Client: I have two sequences and a series of mutations to understand.
Target, a pentatricopeptide repeat-containing protein from Petrosaviidae, possibly one domain of it: MTEDAMKLFREMSQWGCSPGAETYLVLIRSLYQAARLSEGDEMIGFLRSAGFSDSLNRKAYYGFIKILCGIERVDHAMKIFRMMKGYGHAPGIKTYDLLISKLAVHNQGERANALFKEAVARGVPVSPNVYKVDPRYVKVKKKKEENKRETLPEKMARKRRRLKKLRLSFVKKPKPARRFI
Starting binder, a 73-residue minibinder: SPSEEERKELEKMLAELEAELKALLAEFMRLVAELEASDSPEEKEILRQQIIDVFVKIFQVAPEIDMVEDMLS

Here is the predicted structure of the unmutated complex.
């Protein structure tokens, strides 16, 4: 179904339909929420080709990173983080805090420490709660989390919660604001 | 593999999503037909935006179907 929707997207120009910047951002977020990571990346490319690169600002990148962290795809969140920096967008406090904490939880304390040092060097005041990535942190958490694998029941429960949440967000599509006349 | 109860829930969710997608595709095709029949440039631009809006809903549903089918397989 996603592949068919991508085909339909590429064909929309035949009707003169030109999606705006916000539409592209919604499409990208939807793809990432469904763990369609390569298609999400491709849609970012389409947004740039359409001339909307200015809409890929710090807030937009944080939104993508937050989604990717929420579905536990931290390596892809780091890919998007590197992308935002490569295009000249300085990450904010929220982005550093989120990535540092997620890397630590995923037993990547050395990467978390590297990001903390980067944030300090850039003058970004990261939260003290995420500053547990010095050498003591790496030893305490690495062994325990490194050997942990998500069981099939845990994976199914996570996916079901995610699908229920996504389904509910779709049902809550904006309605006309209530009028007080 | 999902339990019997989980499978039943996923199958209900899949049926709801498939029905929703079918309705959205029908609306998409209806709007395209209206666009092609219109002689008014102003009406056409309104219809183009409506087509984009329906497409966004389709694009939010299609990956959900794939996720549910993957969980059922």
């Amino acid at each position: 179904m996603t592949e068919d929707a991508m085909k339909l997207f590429r064909e929309m120009s035949q009707w003169g339909c030109s999606p705006g910047a916000e539409t592209y951002l919604v499409l990208i977020r939807s793809l990432y929420q469904a763990a369609r990571l390569s298609e999400g990346d491709e849609m970012i490319g389409f947004l740039r080709s359409a001339g909307f690169s200015d809409s890929l600002n710090r807030k937009a990148y944080y939104g993508f990173i937050k989604i990717l962290c929420g579905i536990e795809r931290v390596d892809h969140a780091m890919k998007i983080f590197r992308m935002m920096k490569g295009y000249g967008h300085a990450p904010g406090i929220k982005t550093y805090d989120l990535l540092i904490s997620k890397l630590a939880v995923h037993n990547q304390g050395e990467r978390a420490n590297a990001l903390f040092k980067e944030a300090v060097a850039r003058g970004v005041p990261v939260s003290p709660n995420v500053y547990k990535v010095d050498p003591r942190y790496v030893k305490v958490k690495k062994k325990k989390e490194e050997n942990k694998r998500e069981t099939l029941p845990e994976k199914m429960a996570r996916k079901r919660r995610r699908l229920k949440k996504l389904r509910l967000s779709f049902v809550k599509k904006p309605k006309p604001a209530r009028r007080f006349i | 593999s999902p339990s019997e109860e989980e499978r039943k829930e996923l199958e209900k969710m899949l049926a709801e999503l498939e029905a929703e997608l079918k309705a959205l595709l029908a609306e998409f095709m209806r709007l395209v037909a209206e666009l092609e029949a219109s002689d008014s440039p102003e009406e056409k631009e309104i219809l183009r935006q409506q087509i984009i809006d329906v497409f966004v809903k389709i694009f939010q549903v299609a990956p959900e179907i794939d996720m549910v089918e993957d969980m059922l397989s």
Where does the binder sit, and how are effects judged?

Consultant: Two binder helices cover the site. On helix 2, F55 and F59 pack among target helix residues A5, M6, L8, F9, M12, L27, L31 and M43. Nearby, the R48 side chain H-bonds to the backbone of target W15, and D66 pairs with target R36. Helix 1 rests F28, V32 and L35 on W15, and its E16 forms a salt bridge with R167, close to a target loop that includes F170. Structures and binding effects alike are computed, by scoring modelled interfaces; nothing here is measured.

Client: Take R48L + A62L, both on helix 2. R48 sits at the W15 turn and A62 against target M1.

Consultant: Predicted affinity hardly moves, so the parent stays. L48 loses the H-bond to the W15 backbone but still packs on G16 and C17. L62 trades M1 for T2 and R36, while D66 lets go of M1. Perhaps added greasy contact offsets the lost polar one, but the pair can't be separated.

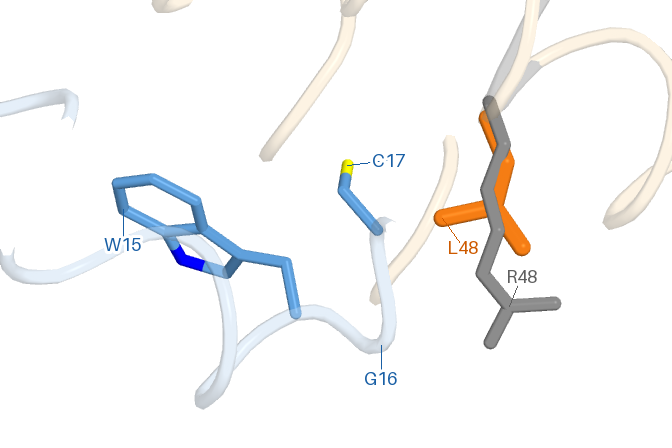
R48L, with the old side chain gray, the new one orange and target residues W15, G16 and C17 blue. Each close-up shows one of several predicted models, with close polar atoms joined by dashes; a bond that most other predictions lack is treated as absent in the text.

Client: Next, E69R, late on helix 2, where E69 has no steady target contact.

Consultant: It ranks level with the parent, which is kept. R69 only grazes target M1, and K57 loses its packing on F170. The charge reversal probably matters little because this position has so little to hold.

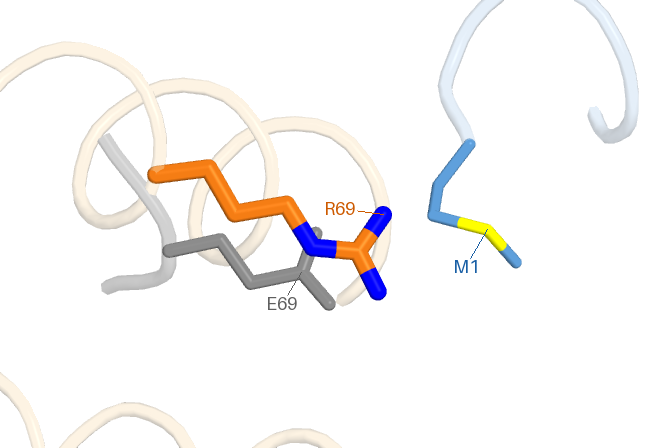
E69R, with target residue M1.

Client: What about P2W + M67L? P2 is in the loop before helix 1, and M67 packs on target A34 from helix 2.

Consultant: The calculation sees no clear difference, and the parent stands. W2 still finds no steady partner, and L67 gives up A34. The pose shifts, costing E16 its salt bridge with R167. The contacts don't explain why these losses go unpunished.

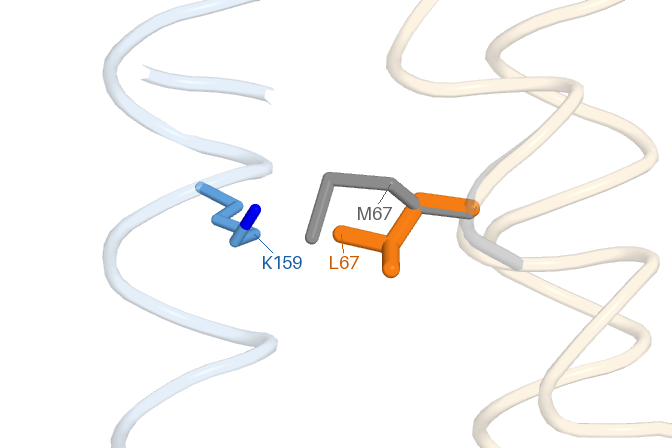
M67L, with target residue K159 and the old binder laid onto the new pose.

Client: Then Q60W, on helix 2, where Q60 packs on target F170.

Consultant: This candidate is a poorer predicted binder, so the parent remains. W60 leaves F170 and merely brushes S30. Elsewhere, M13 loses L163 and F55 loses L27. The large aromatic ring is probably too bulky to settle here.

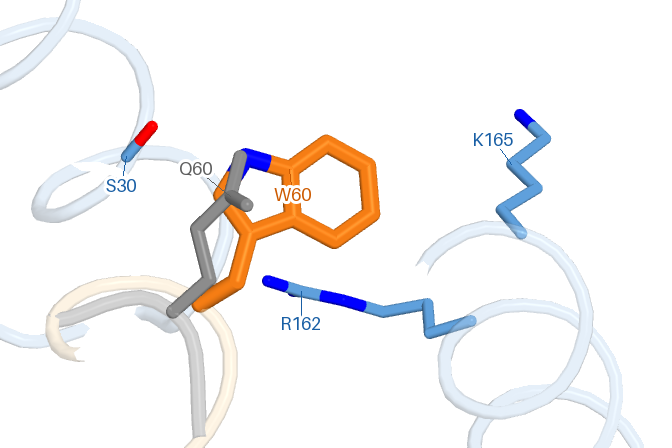
Q60W, with target residues S30, R162 and K165 and the old binder laid onto the new pose.

Client: Now P63Y. P63 packs on target T2 and A34.

Consultant: It ranks about the same, and the parent doesn't change. Y63 reaches T2, L31, A34 and R36 and H-bonds to E39. Against that, E16 loses R167, I52 loses M12 and F59 loses A5. The larger side chain's gains may simply be cancelled by losses elsewhere.

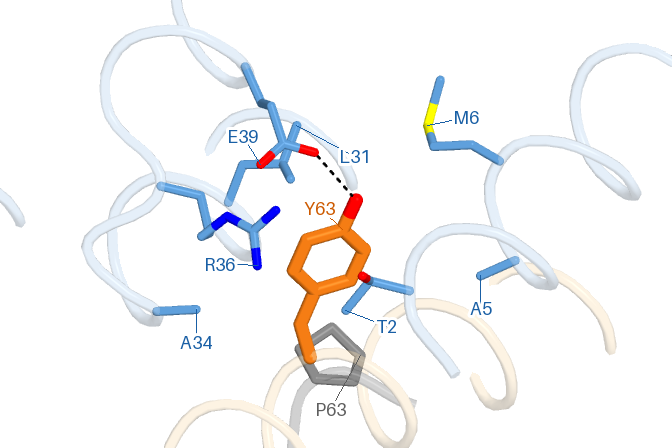
P63Y, with target residues T2, A5, M6, L31, A34, R36 and E39.

Client: Consider F55W + V56I. F55 fills the pocket of L8, F9, M12 and L27, and V56 lightly touches T23, V26 and L27.

Consultant: The pair is disfavored by the calculation, and the parent is kept. W55 holds all four of those contacts and adds A5, including an H-bond to its backbone; I56 packs on T23 and F170. Yet F59 loses A5, and E16 loses R167. The extra bulk may crowd the site, though neither mutation can be blamed alone.

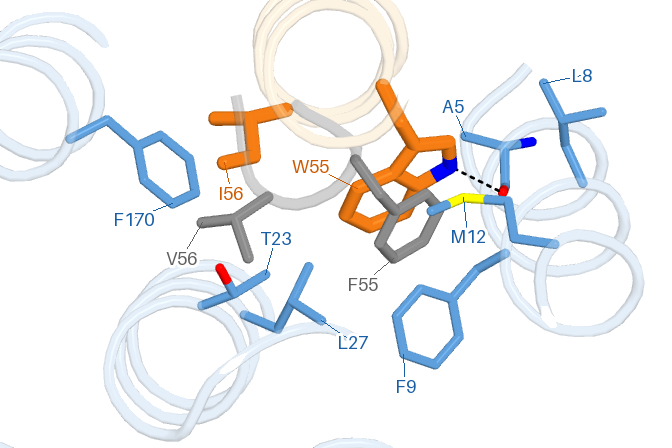
F55W and V56I, with target residues A5, L8, F9, M12, T23, L27 and F170.

Client: And Q60E + M67I, with Q60 on target F170 and M67 on A34?

Consultant: Predicted affinity is essentially unchanged, and so is the parent. E60 moves from F170 to V26, while I67 keeps A34. M13 loses L163, E16 loses R167 and M71 loses K159. At 67, one greasy side chain replaces another, which may be why little changes there.

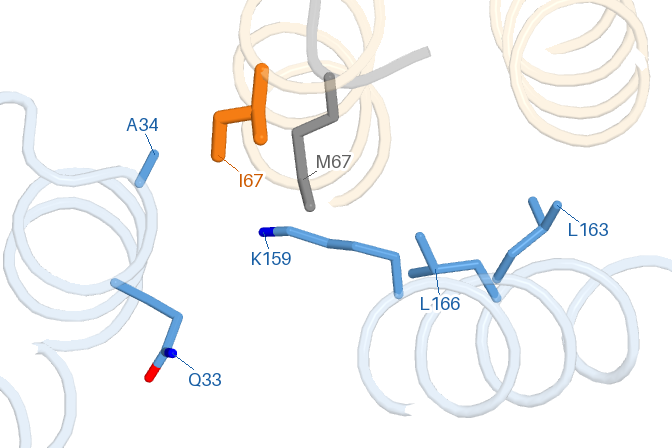
M67I, with target residues Q33, A34, K159, L163 and L166.

Client: On helix 1, E6D + L24M: E6 has no steady partner, and L24 lightly touches target F170.

Consultant: This candidate ranks alongside the parent, which stays in place. D6 now packs on L152, and M24 packs more firmly on F170. Both mutations are conservative, one keeping the charge and the other the greasy character, which probably explains the small effect.

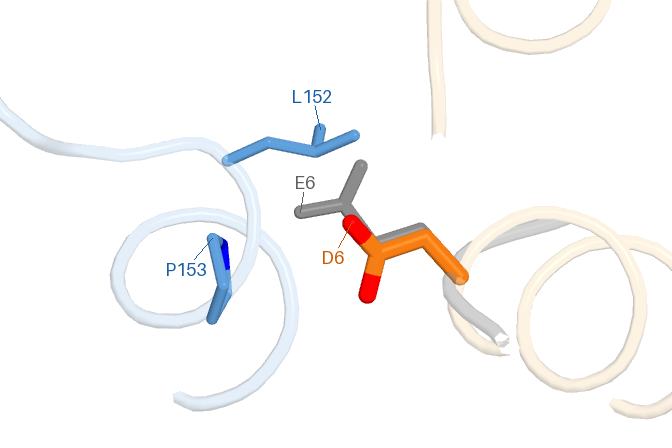
E6D, with target residues L152 and P153 and the old binder laid onto the new pose.

Client: Back to position 63 with P63T, again starting from a proline on T2 and A34.

Consultant: It is a better predicted binder and becomes the new parent. T63 keeps T2 but drops A34, while F59 gains S30. E16 loses R167, I52 loses M12 and K57 loses F170. More contacts vanish than appear, so they don't explain the gain.

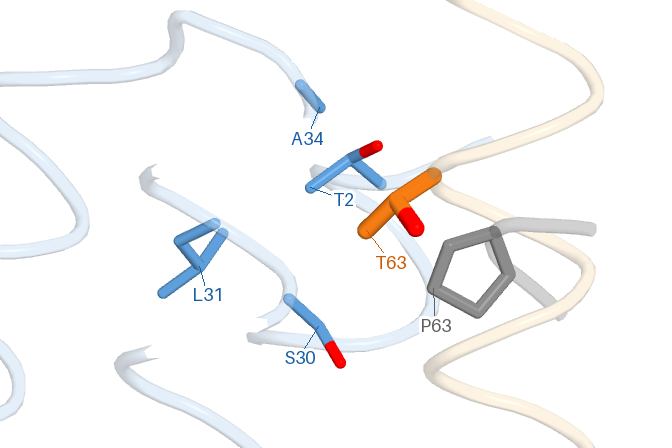
P63T, with target residues T2, S30, L31 and A34.

Client: From that parent, F59Y + T63M. F59 packs on A5, M6, L27, S30, L31 and M43, and T63 on T2.

Consultant: The pair ranks worse, so the parent is retained. Y59 gains T2 but loses S30 and M43. M63 spreads over T2, S30, L31, L166 and F170, so contact at 63 actually grows. The tyrosine's added polarity may suit the greasy pocket poorly, but this candidate doesn't separate the two.

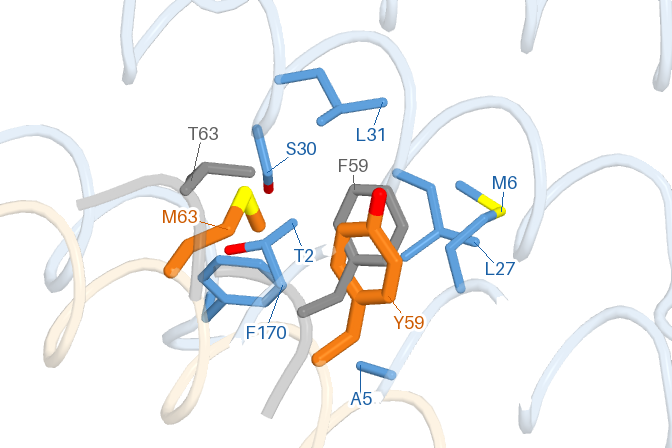
F59Y and T63M, with target residues T2, A5, M6, L27, S30, L31 and F170.

Client: Next, F59E + E64I. F59 is in that same pocket, and E64 packs on L163 and forms a salt bridge with R160.

Consultant: Predicted affinity falls steeply, and the parent holds. The model finds no pose it can trust, so new contacts can't be read. A negative charge among oily residues is a likely problem, but E64I also removes a charge facing R160, and their shares are unknown.

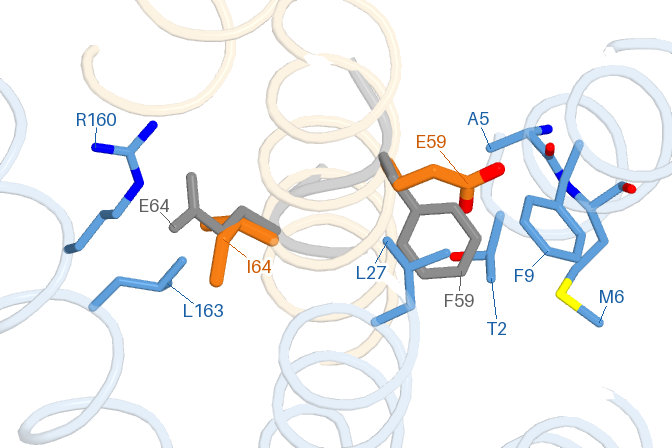
F59E and E64I laid onto the earlier design's pose, with target residues T2, A5, M6, F9, L27, R160 and L163.

Client: On helix 1, E9L, where E9 forms a salt bridge with target R162.

Consultant: No meaningful change is predicted, and the parent carries on. L9 loses the salt bridge and finds no steady partner. That ion pair perhaps contributes little in this model.

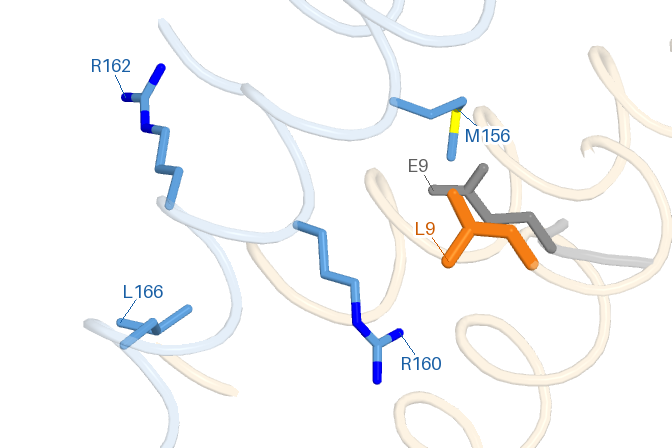
E9L, with target residues M156, R160, R162 and L166.

Client: Then E6K, where E6 now packs on target F170.

Consultant: It scores on a par with the parent, which is kept. K6 makes no steady contact, and the pose shifts. The lost packing was probably a minor one, since neither its loss nor the charge reversal registers.

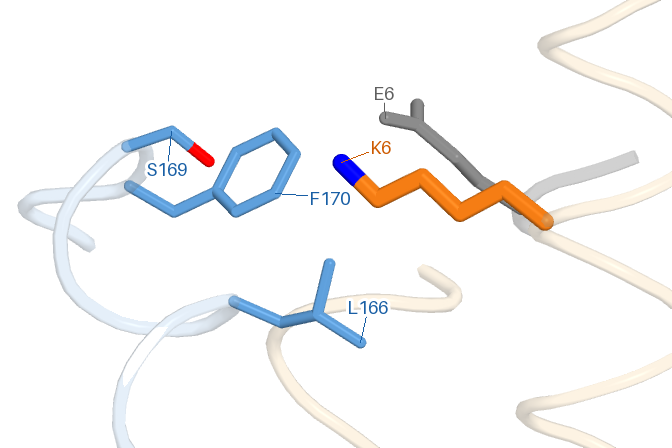
E6K, with target residues L166, S169 and F170.

Client: Try V56T + M67I. V56 lightly touches T23 and V26; M67 packs on A34, L163 and R167.

Consultant: The pair is favored by the calculation and becomes the new parent. T56 packs on V26, and I67 keeps A34 and L163 while exchanging R167 for Q33. The pose shifts: L25 gains F180, I52 gains P19 and I58 gains L8, though F59 loses M43. These added contacts may help, but credit can't be divided between the mutations.

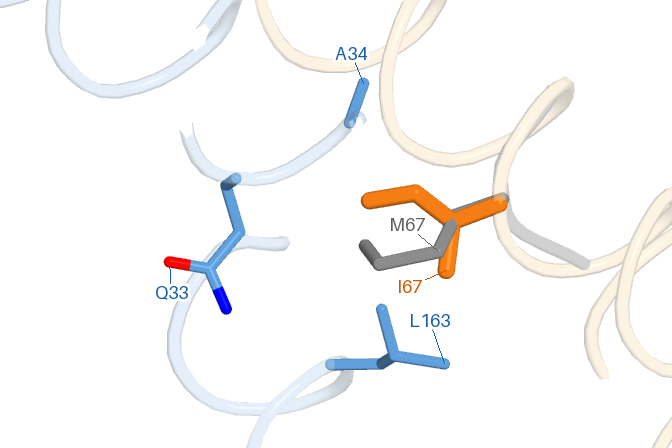
M67I, with target residues Q33, A34 and L163 and the old binder laid onto the new pose.

Client: From this parent, E18F + E69K. The E18 side chain H-bonds to the backbone of target K175, and E69 lightly touches the same residue.

Consultant: The ranking barely shifts, and the parent stays. Neither F18 nor K69 has a steady partner, and L25 loses F180. The contacts don't explain why so much can be lost at no predicted cost.

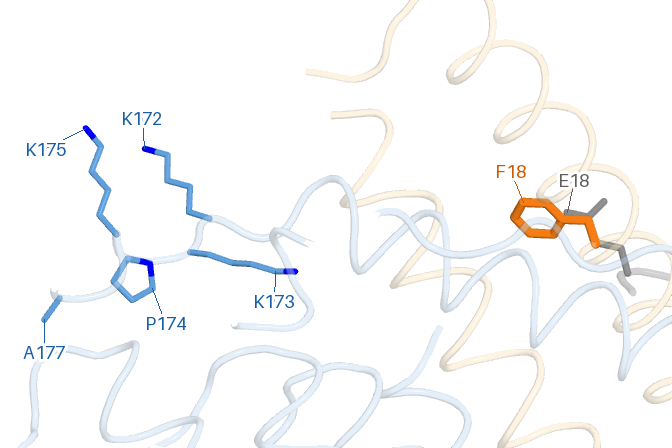
E18F, with target residues K172, K173, P174, K175 and A177.

Client: Now F59Y by itself, with F59 on A5, M6, L27, S30 and L31.

Consultant: It is expected to reduce affinity, so the parent remains. Y59 keeps all five contacts; I52 gains M12 and I58 loses L8. With the footprint intact, the likeliest reason is the added hydroxyl, a polar group in a mostly greasy pocket. Here the mutation stands alone, so the drop belongs to it.

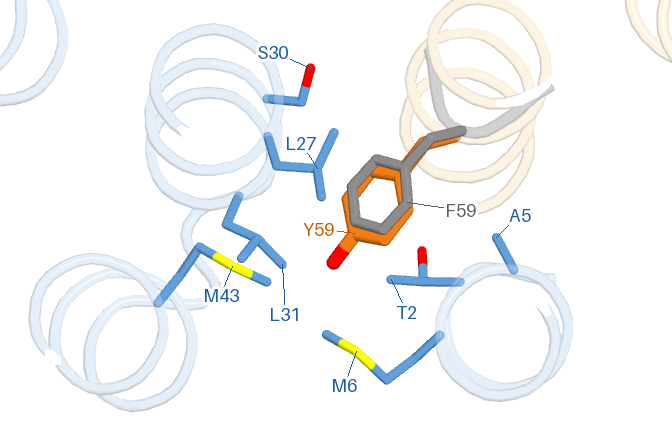
F59Y, with target residues T2, A5, M6, L27, S30, L31 and M43.

Client: And E6D alone, where E6 packs on target M156?

Consultant: It ranks no differently in any clear way, and the parent is unchanged. The shorter D6 has no steady contact, L25 loses F180 and I58 loses L8. Position 6 seems to add little to the predicted interface.

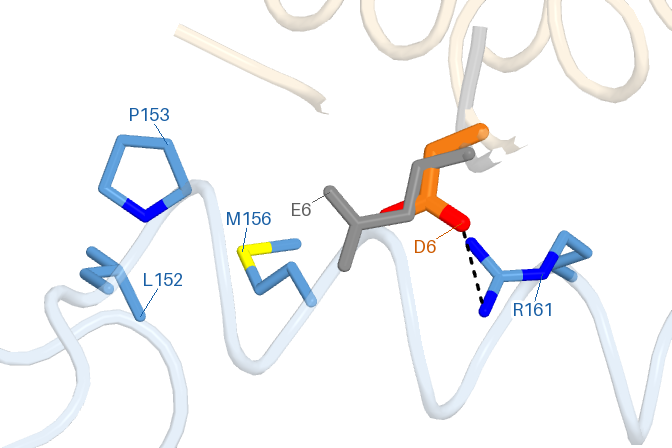
E6D, with target residues L152, P153, M156 and R161.

Client: Consider I52M + F55L. I52 packs on C17 and P19, and F55 on L8, F9, M12 and L27.

Consultant: This is a far poorer predicted binder, and the parent is kept. M52 adds M12 and S18 to its contacts, but L55 retains only L8. F28 also loses M12, and I58 loses L8. The smaller, non-aromatic leucine probably underfills the pocket, although I52M can't be cleared.

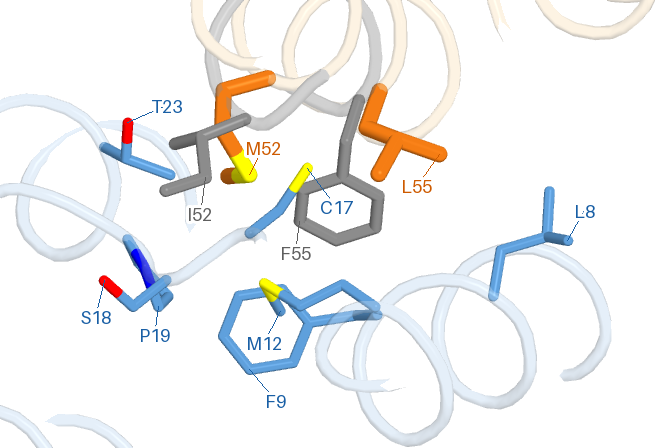
I52M and F55L, with target residues L8, F9, M12, C17, S18, P19 and T23.

Client: So which design is best overall?

Consultant: The one carrying P63T, V56T and M67I. It ranks far better than the starting binder, with a confidently predicted interface, though whether it really binds is unknown.
Best design: SPSEEERKELEKMLAELEAELKALLAEFMRLVAELEASDSPEEKEILRQQIIDVFTKIFQVATEIDIVEDMLS

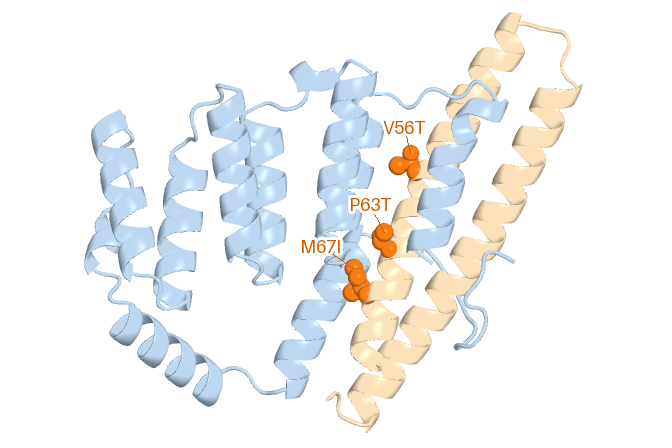
The whole final complex, with the target pale blue, the binder pale orange and side chains that differ from the start as orange spheres.

Client: What does this target want from a binder?

Consultant: The predictions favor a greasy, aromatic core on helix 2. Position 59 has the clearest evidence: phenylalanine is preferred, tyrosine costs affinity even alone, and glutamate appears in a candidate that collapses. Position 55 also seems to want phenylalanine, since the tryptophan and leucine candidates both rank worse, though each carried a second mutation.

Around that core, size matters. Threonine is favored at 63, where tyrosine brings no gain. Tryptophan is best avoided at 60, while glutamate is tolerated there in a pair. Threonine at 56 with isoleucine at 67 is favored as a pair, so neither is proven alone.

Positions 6, 9 and 69 look permissive, and new charges or lost contacts there change little. F28, V32 and L35 on target W15, and D66 near R36, also support the modelled interface, but no mutation tests them, so keeping them is a cautious choice rather than a demonstrated need.